# Editing a nanobody against UPF0250 protein E2O56_02265

The target is UPF0250 protein E2O56_02265 from Pseudomonadota, or possibly one domain of it. Its site combines strands bearing hydrophobic side chains, a lysine-rich loop and neighboring helical residues.

Target sequence: MSKQESVFEFPCEFPIKVVGKAAPSFQTTIMDIVRRHVPDLTEDSVRSTGSKKGKFVSLTITIVATGREQLDSIYRDLSSCDSVLMAL

Starting nanobody: QVQLVESGGGLVQAGGSLRLSCAASERIDDFVFIGWFRQAPGKEREFVAAIFIDFGSTDYADSVKGRFTISRDNNKNTISLQMNSLKPEDTAVYYCAAVSESRRHRGGGPGFHWGQGTQVTVSS

Structure prediction before any mutation:
């Protein structure tokens, strides 16, 4: 369930969009997952948008992806996270 | 249980247009996300377009921006994908997909519900 594309030339800027239920720990949890595979990830790399009713939050995390295997690992870990409703 | 049924696929020449529809067994407003993914032969499934219901927004893959338009018809409880200026690289099986906020996702994984897919073939 990812935006994984075989036509990408690496390295490239890659926006990862993650949606989950609004919670104080959501962003920290997701950033920790992505940082396992992107060690230089900073808070400047993330944008957050809340849903109109406040029930959900969407994070857009822009990374410099270095390869397909890296992206696969990130999306696999996001898909295993109970707090994640979806990742694109 | 959520059911999604796609229709409207077919064979079309490059530069042509096609309109896909997805009928949902639940109200569109009850989803967090509903949209389209596609899978070309030998490739991974990729995101195409979606409506994020509670956010009131839409999103598109870069490869289809300006050519594809997602819409909803509340009267028919469907979403559609208008696909214009089609290219051979748009050839794929197109899947309707949705996420609900319910904790009753089977298997404990992400709560995507998938249709069976509809084939789109764009000839050169």
């Amino acid at each position: 369930m990812s935006k994984q594309e075989s036509v990408f030339e690496f390295p490239c800027e890659f926006p990862i969009k993650v949606v989950g239920k609004a919670a104080p720990s959501f962003q920290t949890t997701i950033m920790d997952i992505v940082r396992r595979h992107v060690p230089d990830l900073t808070e400047d790399s993330v944008r957050s948008t809340g849903s109109k009713k406040g029930k959900f939050v969407s994070l857009t995390i822009t990374i410099v992806a270095t390869g397909r295997e890296q992206l696969d690992s990130i999306y696999r870990d996001l898909s295993s996270c109970d707090s994640v409703l979806m990742a694109l | 249980q959520v059911q999604l049924v796609e229709s409207g696929g077919g064979l079309v020449q490059a530069g042509g247009s096609l309109r896909l529809s997805c009928a949902a067994s639940e109200r569109i407003d009850d989803f967090v996300f509903i949209g389209w993914f596609r899978q070309a032969p030998g490739k991974e499934r990729e995101f195409v377009a979606a409506i994020f219901i509670d956010f009131g927004s839409t999103d598109y893959a870069d490869s289809v921006k300006g050519r594809f338009t997602i819409s909803r018809d509340n009267n028919k409880n469907t979403i559609s994908l208008q696909m214009n200026s089609l290219k051979p690289e748009d050839t794929a099986v197109y899947y309707c997909a949705a996420v609900s906020e319910s904790r009753r996702h089977r298997g404990g994984g992400p709560g995507f519900h998938w249709g069976q897919g509809t084939q789109v073939t764009v000839s050169s």

Every structure and outcome here is a model's prediction, and none has been checked by experiment. Numbering runs sequentially along each chain, without an antibody scheme. All edits are to the binder, and each mutant is built from and compared with the incumbent, the best design so far.

## Mutant 1

Q: What happens with glutamate in place of both Phe55 and Asp59 in CDR2?

A: The mutant is predicted to bind far worse. Phe55 lies against target Val19, Thr49 to Ser51 and Phe56 to Ser58, while Asp59 forms a salt bridge with target Lys17. No reliable pose emerges for the mutant, plausibly because a charged group is costly to bury in the ring's place.

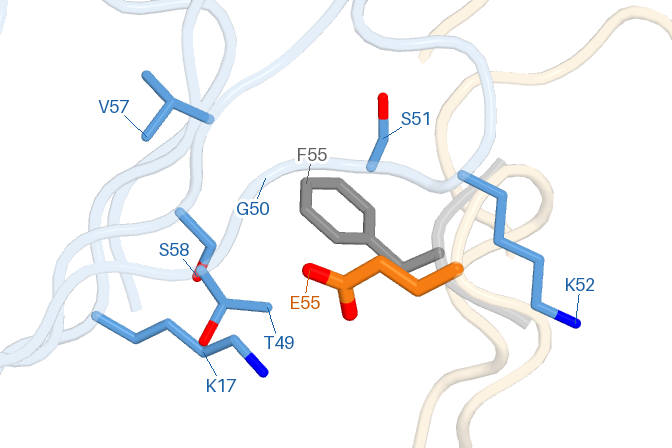
Glutamate in place of Phe55 is overlaid on the earlier pose near target Thr49, Ser51 and Ser58, with the old side chain gray, the new one orange and target residues blue. The close-ups each come from a single predicted structure, whose polar contacts are dashed; the text follows the consensus of the predictions, so the two can differ.

## Mutant 2

Q: What about tyrosine in place of Phe55, with threonine in place of Pro110 in CDR3?

A: Predicted binding is greatly reduced. Phe55 covers the target's strands and Pro110 rests on target Ser79, but the mutant cannot be placed with confidence. The ring may lack room for a hydroxyl, although either edit could be responsible.

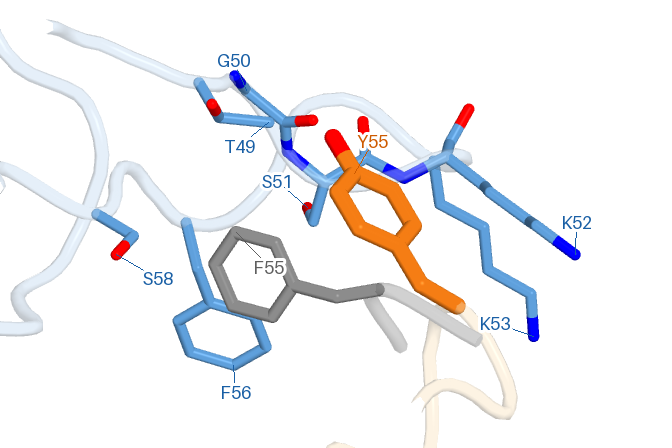
Tyrosine in place of Phe55 is overlaid on the earlier pose near target Gly50, Ser51 and Phe56.

## Mutant 3

Q: How does the binder fare with glutamate in place of Asp59 and tyrosine in place of Glu101 in CDR3?

A: The pair is computed to be highly unfavorable. Asp59 pairs with target Lys17, while Glu101 pairs with target Lys55 and touches target Phe56. Lengthening one acid and removing the other may disrupt these salt bridges, though the new contacts are uncertain.

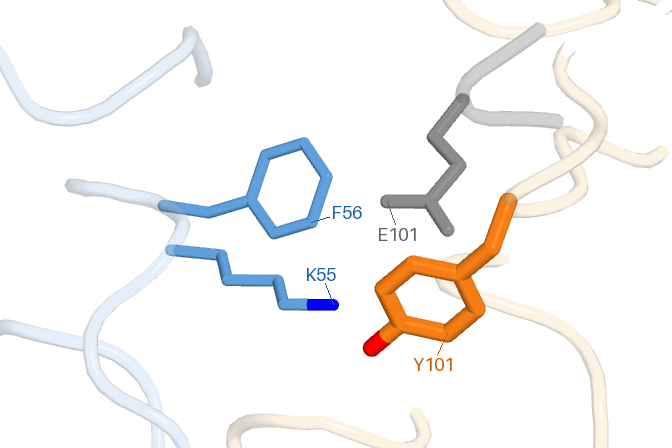
Tyrosine in place of Glu101 appears beside target Lys55 and Phe56.

## Mutant 4

Q: What follows from leucine in place of Phe33 in CDR1 and methionine in place of Phe55?

A: The predicted effect is strongly negative. Phe33 meets target Met86 and Phe55 spans the strands around target Val19, whereas the mutant has no dependable pose. Both replacements are hydrophobic, which suggests that ring shape matters at one or both positions.

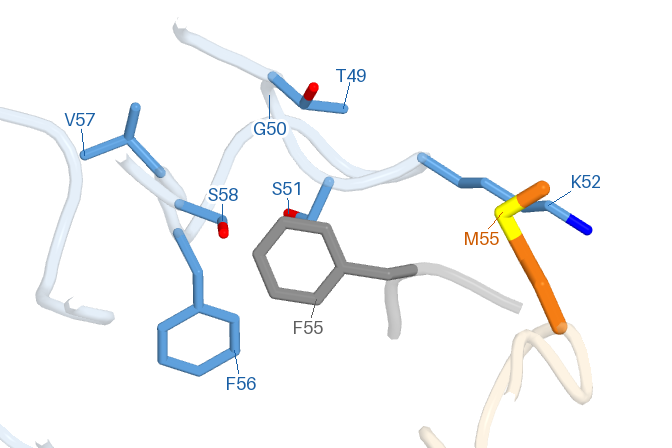
Methionine in place of Phe55 is overlaid on the earlier pose near target Thr49, Phe56 and Ser58.

## Mutant 5

Q: What do threonine in place of Phe52 and tyrosine in place of Phe55 do to CDR2's grip?

A: This nanobody is predicted to bind much more weakly. Phe52 sits against target Lys17, Val19 and Met86, a surface that threonine is probably too small to cover. With the new pose uncertain and Phe55 also changed, the cause cannot be isolated.

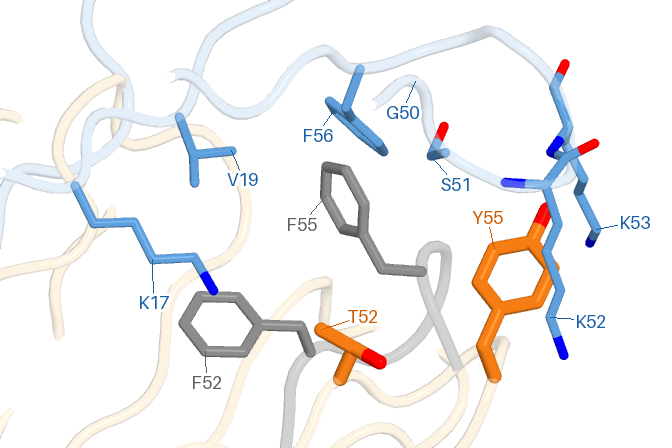
Threonine in place of Phe52 and tyrosine in place of Phe55 are overlaid on the earlier pose near target Lys17, Val19 and Phe56.

## Mutant 6

Q: What results from tyrosine in place of Phe52 and aspartate in place of Gly108 in CDR3?

A: The mutant is predicted to bind better and becomes the incumbent. Tyr52 keeps target Lys17 and Met86 but leaves target Val19, and Asp108 has no steady partner. Binder Val99 gains target Met86, while binder Asp54 loses its hydrogen bond to target Ser51 and its packing against target Ser51 and Lys53. A ring with a polar tip may suit this partly charged patch, but these mixed changes do not clearly explain the gain.

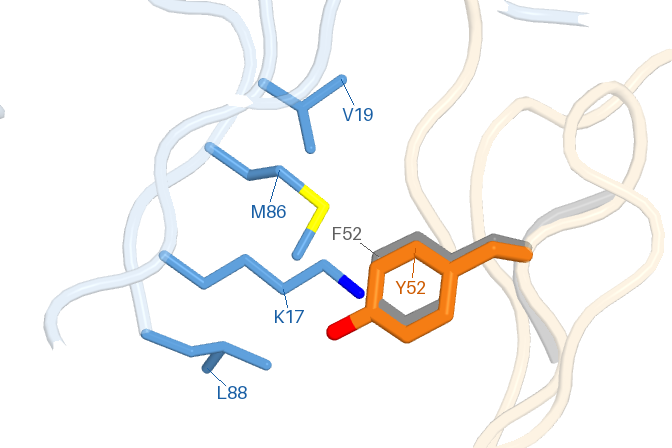
Tyrosine in place of Phe52 appears with target Lys17, Val19, Met86 and Leu88.

## Mutant 7

Q: What happens with proline in place of Val32 in CDR1 and aspartate in place of Tyr52?

A: Predicted binding is sharply reduced. Val32 touches target Phe56, and Tyr52 touches target Lys17 and Met86. The mutant finds no convincing pose: aspartate may offer too little nonpolar surface, or proline may distort CDR1.

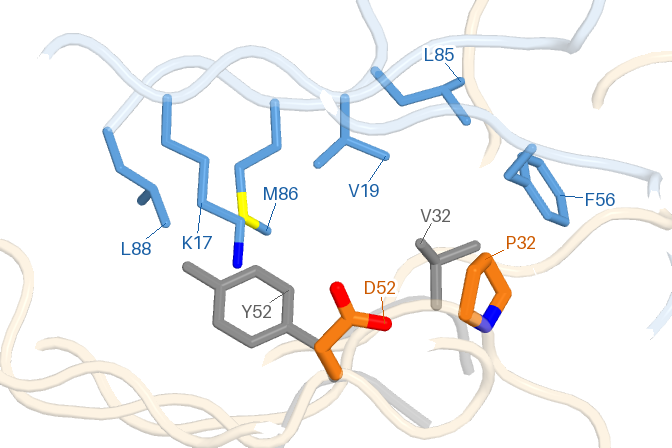
Proline in place of Val32 and aspartate in place of Tyr52 appear with target Lys17, Phe56 and Met86.

## Mutant 8

Q: What if CDR3 has aspartate in place of Glu101, lysine in place of Arg103 and tyrosine in place of Arg106?

A: The combination is computed to be very unfavorable. Glu101 reaches target Lys55 and Phe56, Arg103 hydrogen-bonds to the backbone of target Asp82, and Arg106 has no stable contact. The new arrangement is uncertain, but preserving charge at 101 and 103 may not preserve the necessary reach.

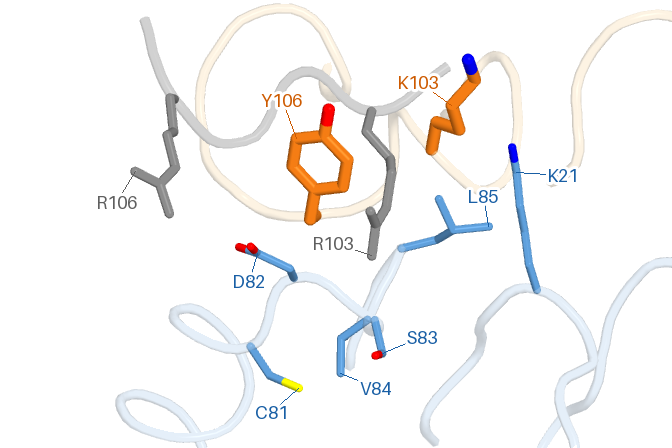
Lysine in place of Arg103 and tyrosine in place of Arg106 are overlaid on the earlier pose near target Lys21, Asp82 and Leu85.

## Mutant 9

Q: What about methionine in place of Tyr52 and glycine in place of Arg103?

A: The design is predicted to bind far more weakly. Where Tyr52 rests on target Lys17 and Met86, Met52 only grazes target Val19, Met86 and Leu88. Gly103 loses the hold on target Asp82. The pose shifts, and binder Val99 leaves target Met86. These losses apparently outweigh a regained salt bridge between binder Asp59 and target Lys17.

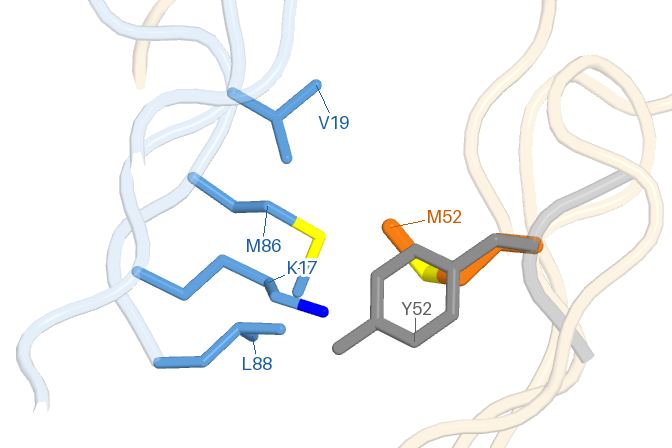
Methionine in place of Tyr52 appears with target Lys17, Val19, Met86 and Leu88.

## Mutant 10

Q: What comes of serine in place of Phe55, with isoleucine in place of Ser100 in CDR3?

A: The predicted effect is large and negative. Ser100 only brushes target Leu85, whereas Phe55 covers a broad patch of the target's strands. Losing the ring is the likelier cause, although there is no trustworthy pose to confirm it.

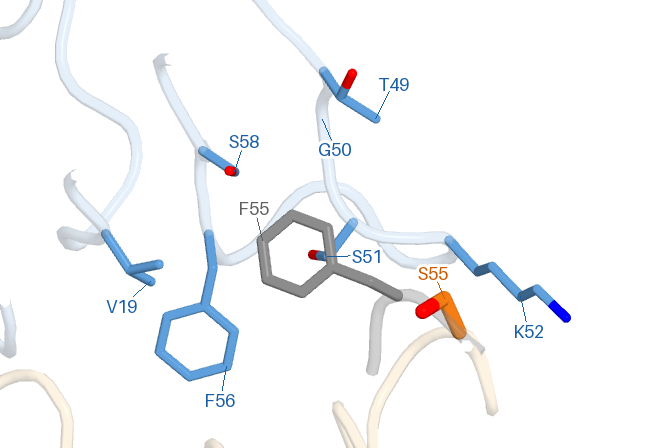
Serine in place of Phe55 is overlaid on the earlier pose near target Val19, Phe56 and Ser58.

## Mutant 11

Q: What if CDR2 carries isoleucine in place of Asp54 and tryptophan in place of Phe55?

A: This version is predicted to bind much worse. Asp54 touches target Phe56 and shares a backbone hydrogen bond with target Lys52, beside the patch under binder Phe55. The mutant's placement is unresolved. Tryptophan may be too bulky, or branched isoleucine may strain the loop.

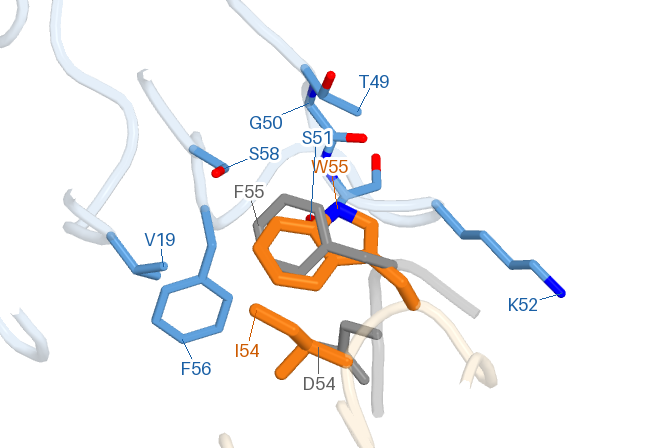
Isoleucine in place of Asp54 and tryptophan in place of Phe55 appear with target Val19, Lys52 and Phe56.

## Mutant 12

Q: What do phenylalanine in place of Ser100 and isoleucine in place of Pro110 do?

A: Predicted binding is essentially unchanged, and the incumbent stays. Phe100 skims target Leu85 as serine does, while Ile110 loses proline's faint contact with it. Binder Asp54 recovers its contacts with target Ser51 and Lys53, but the added bulk seems to find little to engage.

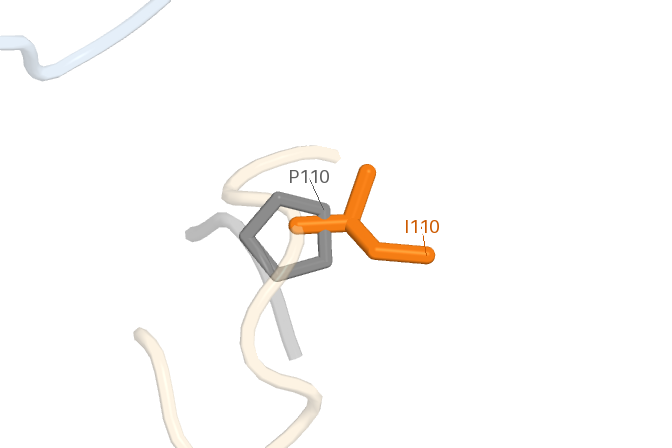
Isoleucine in place of Pro110 is shown with no target residue close enough to draw.

## Mutant 13

Q: What if CDR3 has aspartate in place of Ser102 and leucine in place of Pro110?

A: Predicted binding is improved, and both edits are carried forward. Where proline only grazes target Leu85, Leu110 lies against the helical target residues Tyr75 and Ser79 and forms a backbone hydrogen bond with target Ala87. Binder Arg103 adds a salt bridge to target Asp82 and packing with target Leu85, and binder Phe112 takes over target Leu88 from binder Phe33.

Position 102 has no steady contact before or after, so leucine is the likelier contributor, though it is not tested alone. Unlike proline, it has a backbone NH to donate. Isoleucine does too, so side-chain shape or the accompanying edit probably matters as well.

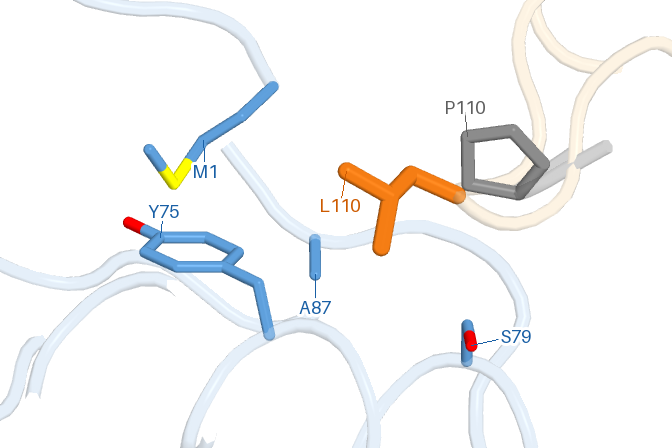
Leucine in place of Pro110 appears near target Tyr75, Ser79 and Ala87, with the old binder overlaid on the new pose.

## Mutant 14

Q: What follows from leucine in place of Phe31 in CDR1, aspartate in place of Gly56 in CDR2 and isoleucine in place of Ser100?

A: The mutant is predicted to bind more tightly and becomes the incumbent. Asp56 settles against target Lys52, which glycine scarcely reaches. Position 31 still lacks a steady contact, and position 100 still only brushes target Leu85. Binder Asp54 gains packing with target Lys53 and a hydrogen bond to its backbone, and binder Glu101 now touches target Lys21. Another acid plausibly suits the lysine-rich loop, but no single edit can be credited.

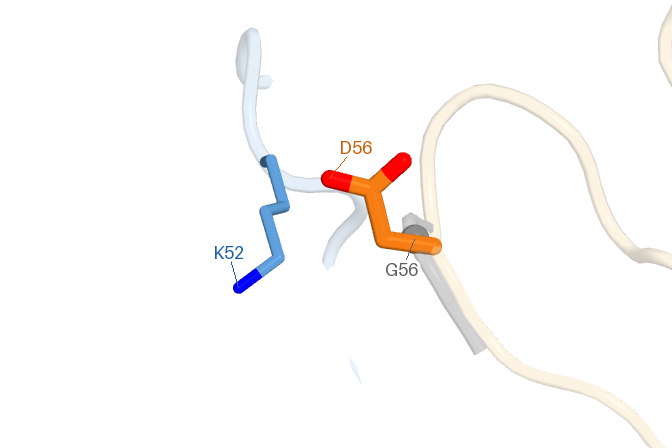
Aspartate in place of Gly56 appears beside target Lys52.

## Mutant 15

Q: What happens with histidine in place of Tyr52 and glycine in place of Arg106?

A: These edits are computed to be strongly unfavorable. Tyr52 contacts target Lys17 and Met86, and Arg106 by now hydrogen-bonds to the backbone of target Ser79. No reliable pose remains, perhaps because the smaller, more polar ring packs poorly or because glycine cannot supply that bond.

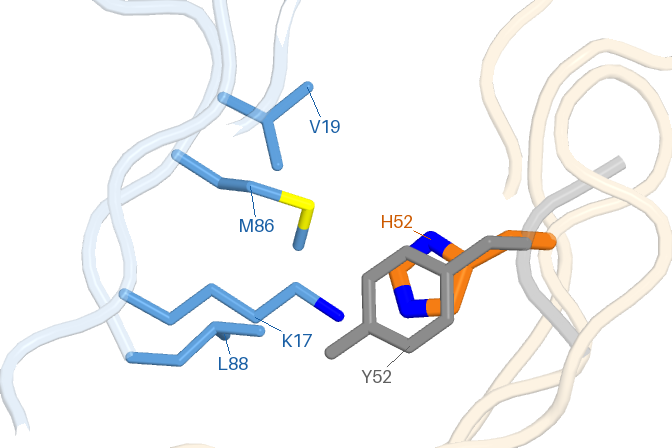
Histidine in place of Tyr52 appears with target Lys17, Val19, Met86 and Leu88.

## Mutant 16

Q: What about methionine in place of Asp54, with isoleucine in place of Val99 in CDR3?

A: Predicted binding is greatly reduced. Met54 keeps the backbone bond to target Lys52 and contact with target Phe56, but loses the hydrogen bonds and packing with target Ser51 and Lys53. Ile99 retains target Met86 but leaves target Leu85. Binder Arg106 loses target Ser79, and binder Leu110 loses target Tyr75 and Ala87. Renewed contacts from binder Phe33 to target Leu88 and binder Asp59 to target Lys17 apparently cannot compensate.

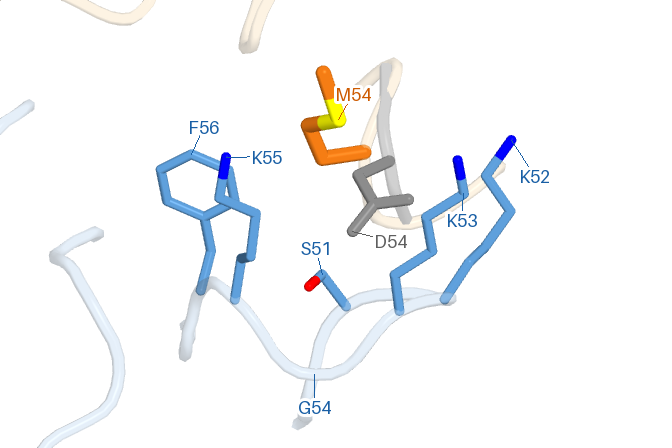
Methionine in place of Asp54 appears beside target Ser51 through Phe56.

## The best design

Mutant 14 is the best overall and is predicted to bind far better than the start. It carries Tyr52 and Asp108 from mutant 6, Asp102 and Leu110 from mutant 13, and its own Leu31, Asp56 and Ile100.

Final sequence: QVQLVESGGGLVQAGGSLRLSCAASERIDDLVFIGWFRQAPGKEREFVAAIYIDFDSTDYADSVKGRFTISRDNNKNTISLQMNSLKPEDTAVYYCAAVIEDRRHRGDGLGFHWGQGTQVTVSS

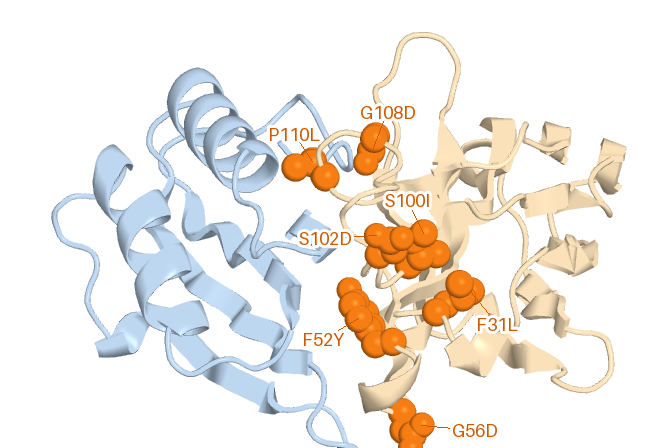
The final complex shows the target in pale blue, the binder in pale orange and the side chains that differ from the start as orange spheres.

## What this target wants from a binder

The predictions favor an aromatic center: binder Phe55 across the strands around target Val19 and Phe56, and Tyr52 against target Lys17 and Met86. Hydrophobic binder residues surround it, with Val32 on target Phe56, and Phe33, Phe37, Phe47, Val99 and Phe112 around target Met86 and Leu88. Leucine at binder position 110 extends this packing to target Tyr75 and Ser79.

At the edges, they favor complementary polar groups. Binder Asp54, Asp56 and Glu101 face the target's lysines, framework Glu44 pairs with target Arg68, and binder Arg103 and Arg106 bond to the target's backbone.

They disfavor replacing binder Phe55, even with another aromatic, putting smaller or nonaromatic residues at 52, and shortening or removing the polar side chains at 54, 101, 103 and 106. Because every mutant combines edits, these preferences for individual positions remain inferences.